Substitutions in a minibinder against a Ktedonobacteraceae protein

The target is the maleylpyruvate isomerase N-terminal domain-containing protein of a Ktedonobacteraceae bacterium: MNAAALLEQSHMLVLQTVEDFPEDQWDTPGACGDWSVKDTVAHLAVYEHLLVDLLNTLVNDTPTPYIDKFVNQRAEFNTSEAEARQYHTAQQIIDEYNETQLQSSDLLAKIPAEKITQAGTIPWSNERCLADQITIFYKHTNDHCMQIKAFRDKEHE

The starting design is a 66-residue minibinder: PDFSGMSEEEIREEIAYLRKLKKAFTKELKEMLAAGDYENPDYFFIVVFLKDAIKYIRSLLRMLMS

The site combines helical surfaces with a loop. The target's helices offer nonpolar and aromatic side chains (Tyr47, Phe70, Val71, Ile136, Phe137), a polar cluster (His43, Asn78, His140, His144) and the positively charged Arg74, while its loop presents Trp124 through Arg128. The binder's first helix lies near target Val71 and Arg74, and its second runs from the polar cluster to the loop.

Every structure and outcome here is a computed prediction, with no experiment behind it. Each candidate makes one substitution in the best binder so far, called the incumbent, and is compared with it.

Candidate 1. Ala53Ile scores above the starting design and becomes the incumbent. This second-helix position only grazes target Trp124, with either side chain. Elsewhere, binder Phe25 and Phe49 gain contact with target Val71, and binder Pro1 with target Ser125. In exchange, binder Tyr17, Phe44 and Lys55 lose their respective contacts with target Val71, Ile136 and Glu127. The larger side chain may help indirectly, by adjusting how the helices sit on the site.

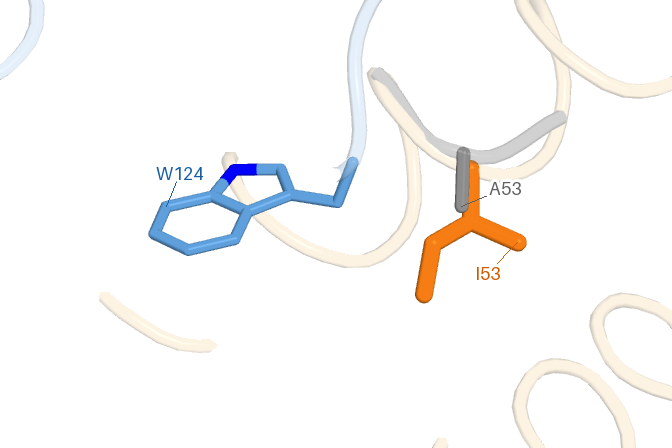
Ala53Ile is shown near target Trp124, with the old side chain gray, the new one orange and the target residue blue. Here and below, any dashes link polar atoms that lie close in one sampled model; the text goes by what most predictions agree on, which may be fewer bonds.

Candidate 2. Glu14Thr comes out far behind in the prediction. Neither residue makes lasting contact with the target from this spot in the first helix. Binder Pro1 leaves target Pro123 and Ser125, and binder Phe25 leaves target Val71, although binder Lys55 regains its salt bridge to target Glu127. Threonine suits a helix less well than glutamate, which might unsettle the fold, but the contacts alone do not explain so large a drop.

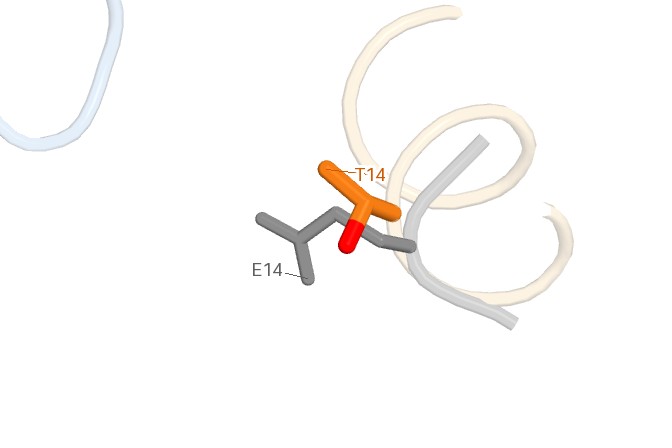
Glu14Thr is shown with no target residue near enough to draw.

Candidate 3. Phe45Leu is predicted to impair binding. From the second helix, the phenylalanine ring nestles among target Tyr47, Phe70, Ile136, Phe137 and His140. Leucine no longer reaches Phe70 or Ile136, and among other shifts, binder Asp42 loses its hydrogen bond to target Asn78. The pocket seems to need the breadth of the ring as well as its nonpolar character.

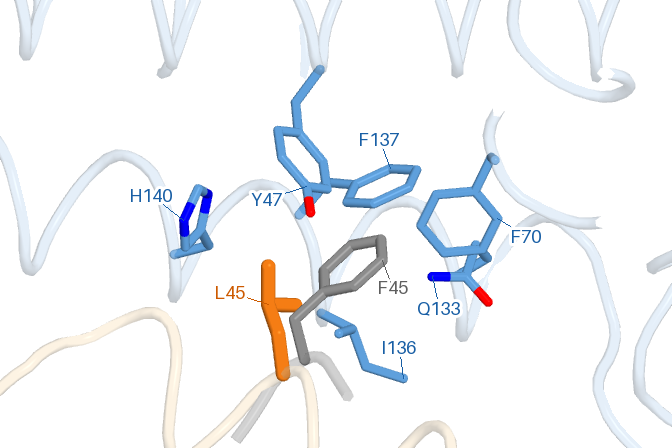
Phe45Leu is shown among target Tyr47, Phe70, Gln133, Ile136, Phe137 and His140.

Candidate 4. Val48Thr scores level with the incumbent and is not adopted. Both side chains rest against target Ile136 from the second helix, and the only loss is the packing of binder Glu28 against target Arg74. Threonine has nearly the same branched shape as valine, which probably matters more here than the added hydroxyl.

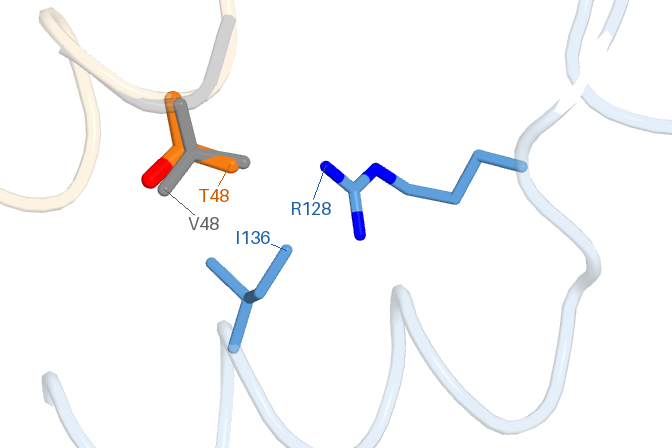
Val48Thr is shown beside target Arg128 and Ile136.

Candidate 5. Pro1Thr is expected to hurt considerably. At the binder's N-terminus, proline lies against target Pro123 and Ser125. Threonine trades those contacts for a backbone-to-backbone hydrogen bond with target Gly120, while binder Phe25 and Phe49 lose touch with target Val71. The new bond apparently cannot make up for the lost packing.

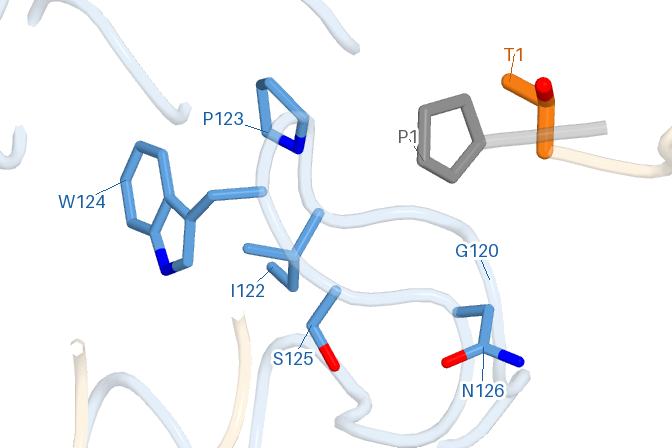
Pro1Thr is shown with target Gly120 and Ile122 through Asn126.

Candidate 6. Ser59Glu scores far below the incumbent. Serine, late in the second helix, forms a hydrogen bond with target Asn126. The glutamate variant cannot be placed reliably on the target, so there are no new contacts from which to explain the result.

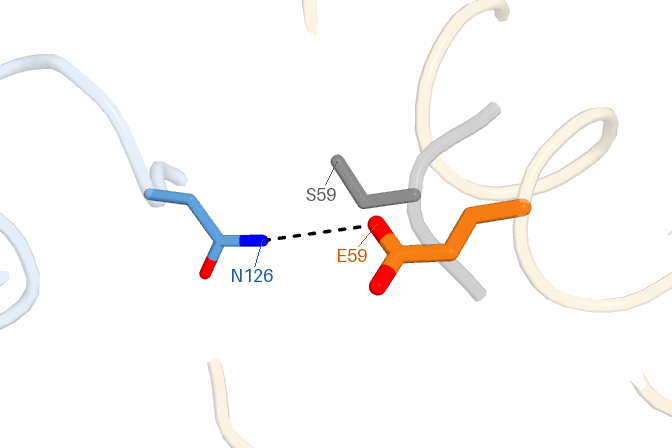
Ser59Glu is shown next to target Asn126.

Candidate 7. With Pro41Thr, predicted binding is greatly impaired. Proline, at the start of the second helix, fits against target Asp143, His144 and Gln147, whereas threonine merely brushes His144. The rigid ring plausibly supplies a packing surface and also helps position its neighbour, binder Asp42.

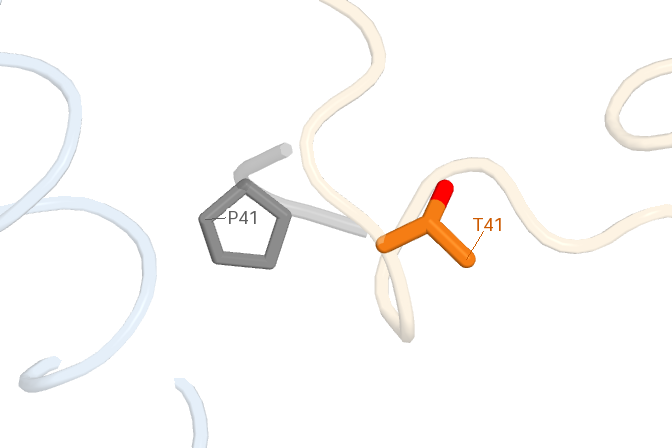
Pro41Thr is shown with the old binder overlaid on the new pose and no target residue close enough to draw.

Candidate 8. Glu28Lys falls far behind in the prediction. Glutamate in the first helix lies along target Arg74 and forms a salt bridge with it. The lysine variant has no dependable modelled arrangement. A likely reason is that reversing the charge turns attraction to the arginine into repulsion.

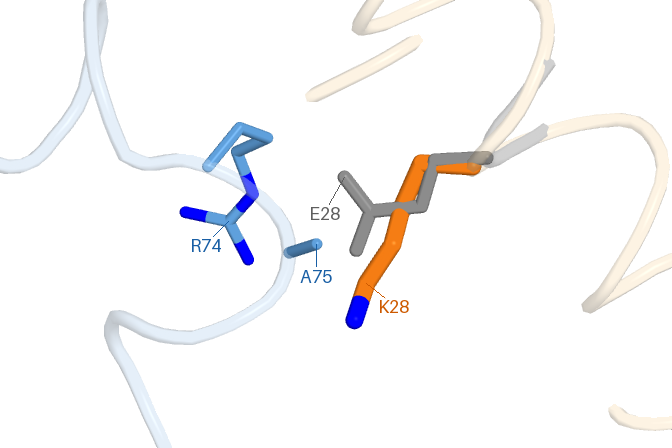
Glu28Lys is overlaid on the earlier design's pose, near target Arg74 and Ala75.

Candidate 9. Asp52Glu is predicted to impair binding severely. Aspartate, midway along the second helix, touches target Ser125 and Arg128 and pairs with the arginine's charge. The variant's position on the target is uncertain. Since glutamate keeps the charge and adds only a methylene group, the result suggests a tight limit on length.

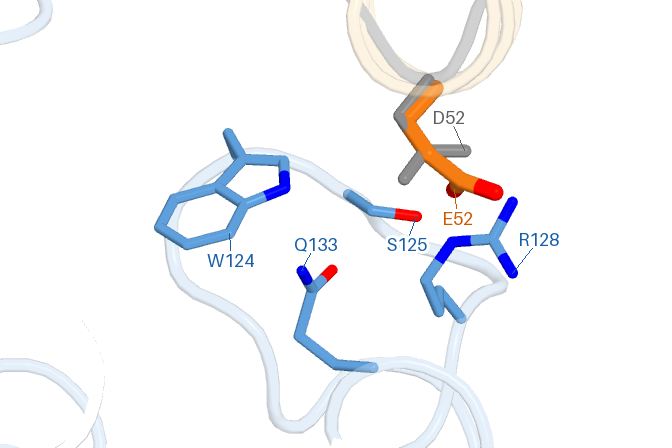
Asp52Glu is overlaid on the earlier design's pose, with target Trp124, Ser125, Arg128 and Gln133.

Candidate 10. Asp42Lys is expected to hurt badly. Early in the second helix, aspartate makes hydrogen bonds to target His43, Asn78, His140 and His144. No trustworthy complex emerges with lysine, which is long, positive and unable to accept hydrogen bonds at its charged tip. It presumably cannot take over this network.

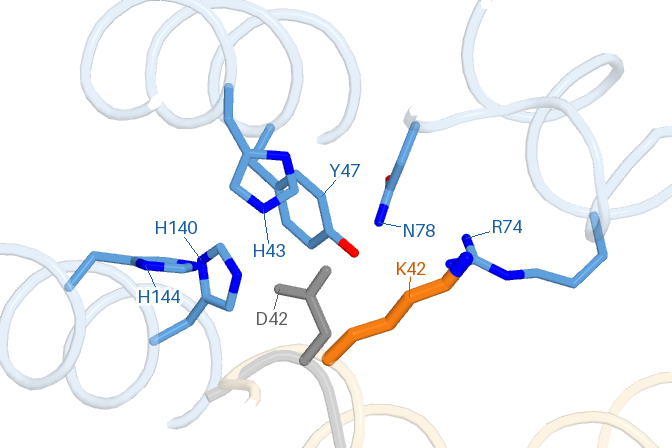
Asp42Lys is overlaid on the earlier design's pose, among target His43, Tyr47, Arg74, Asn78, His140 and His144.

Candidate 11. Asp42Glu scores below the incumbent. Glutamate keeps the hydrogen bonds to the target histidines and leans on His140, but bonds to target Tyr47 in place of Asn78. Binder Phe25 and Phe49 lose their packing against target Val71, as does binder Glu28 against target Arg74. Taken with the lysine result, this suggests that the cluster prefers a carboxylate, and that the shorter one lets the rest of the binder sit better.

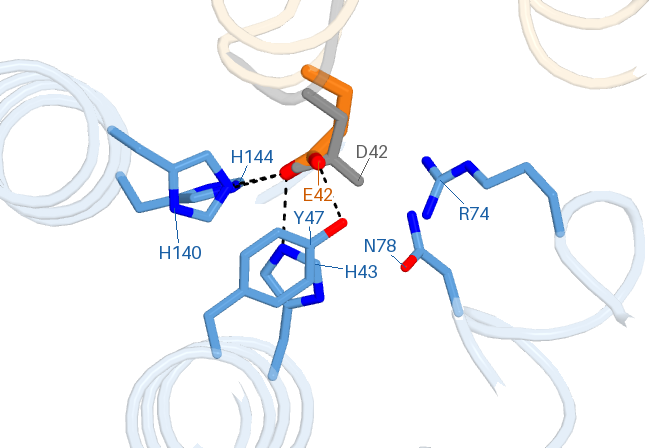
Asp42Glu is shown among target His43, Tyr47, Arg74, Asn78, His140 and His144.

Candidate 12. Phe3Thr comes out ahead in the prediction and joins Ala53Ile in the incumbent. Phenylalanine in the binder's N-terminal loop touches target Asn126, while threonine has no persistent partner on the target. The contacts do not explain the gain, though a small polar residue may be easier to accommodate in this loop than a bulky ring.

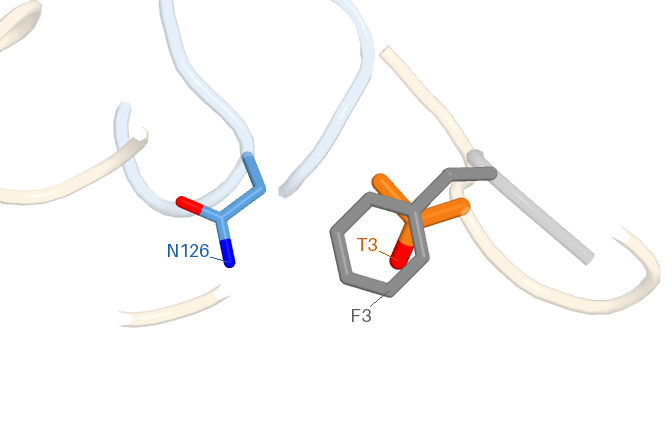
Phe3Thr is shown near target Asn126.

Candidate 13. Glu28Asp leaves predicted binding essentially unchanged, so glutamate stays. The shorter acid still forms the salt bridge with target Arg74. Set beside Glu28Lys, this implies that charge matters more than reach at this position.

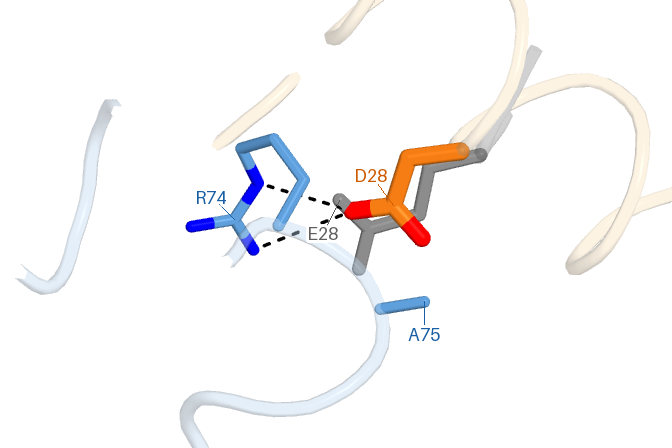
Glu28Asp is shown with target Arg74 and Ala75.

Candidate 14. Ser59Glu, now made in the incumbent carrying Phe3Thr, scores about even and is not kept. Packing against target Asn126 replaces serine's hydrogen bond to it, and binder Lys55 gains a salt bridge to target Glu127. The same substitution did far worse while binder Phe3 was present. Because that ring also touched target Asn126, crowding is a possible explanation, though the uncertain earlier structure cannot confirm it.

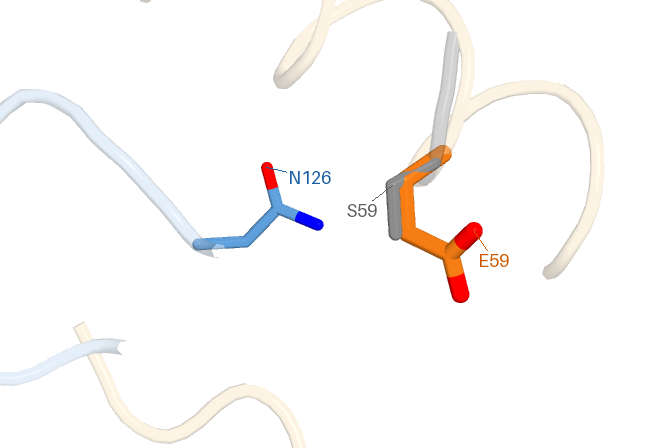
Ser59Glu is shown beside target Asn126.

Candidate 15. Tyr56Arg is expected to hurt. Tyrosine in the second helix spreads across target Trp124, Ser125 and Asn126. Arginine still meets Trp124 and makes a hydrogen bond to Asn126, but gives up the packing against Ser125 and Asn126. A salt bridge gained between binder Lys55 and target Glu127 does not compensate, suggesting that this loop prefers a broad aromatic face.

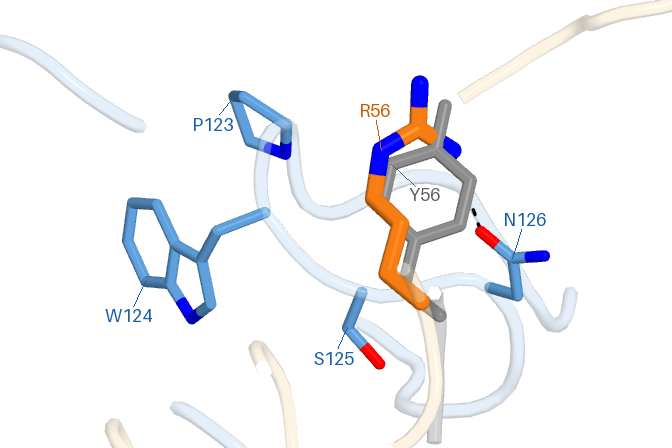
Tyr56Arg is shown against target Pro123, Trp124, Ser125 and Asn126.

Candidate 16. Phe44Tyr makes no clear difference to the prediction, and the incumbent stands. Either ring lies against target Lys139 from the second helix, so the added hydroxyl appears to be tolerated without benefit.

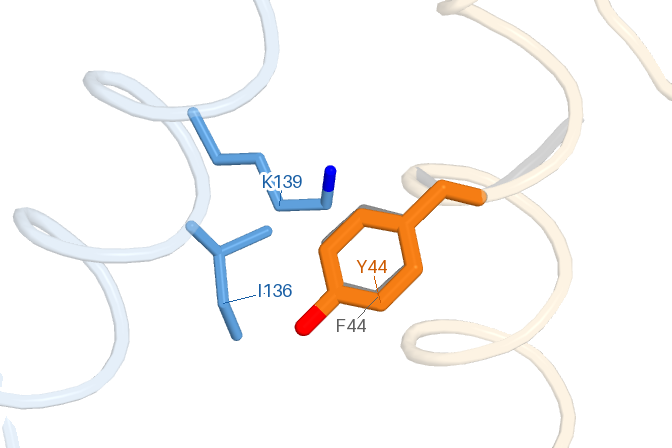
Phe44Tyr is shown with target Ile136 and Lys139.

The best design overall is candidate 12, which carries Ala53Ile and Phe3Thr. It scores far above the starting design, and its interface is modelled with confidence.

Its sequence is: PDTSGMSEEEIREEIAYLRKLKKAFTKELKEMLAAGDYENPDYFFIVVFLKDIIKYIRSLLRMLMS

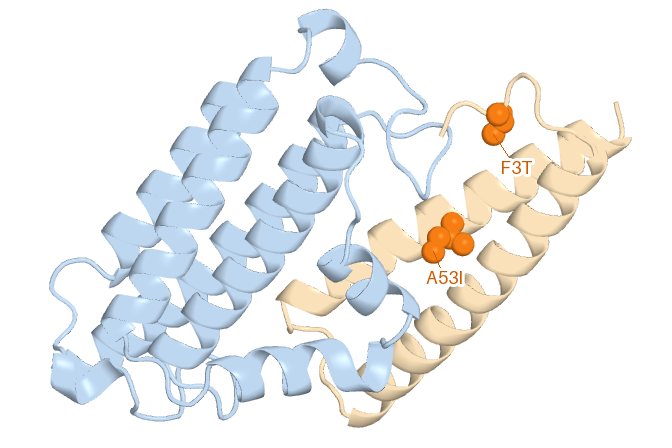
The final complex is shown with the target pale blue, the binder pale orange and the side chains from Phe3Thr and Ala53Ile as orange spheres.

Against this target, the predictions favor a binder anchored by its second helix. They prefer proline at binder position 41 against target Asp143, His144 and Gln147, aspartate at 42 in the histidine-rich cluster, and phenylalanine at 45 in the adjoining pocket. Toward the target's loop, they favor a short acid at 52 for target Arg128, an aromatic ring at 56 across target Trp124 to Asn126, and proline at the binder's N-terminus. Binder position 28 needs an acid of either length for target Arg74. Binder Phe25 and Phe49 cover target Phe70 and Val71, although neither position was varied.

There is predicted latitude for tyrosine at binder position 44, threonine at 48 and, with Thr3 present, glutamate at 59. The changes to avoid are reversing the charge at 28 or 42, lengthening the acid at 42 or 52, replacing the rings at 1, 41, 45 or 56 with the side chains tried here, and putting threonine at 14. The predicted gains come from isoleucine at 53 and threonine at 3, which make little or no contact with the target, so positions bordering the interface deserve attention once the central contacts are in place.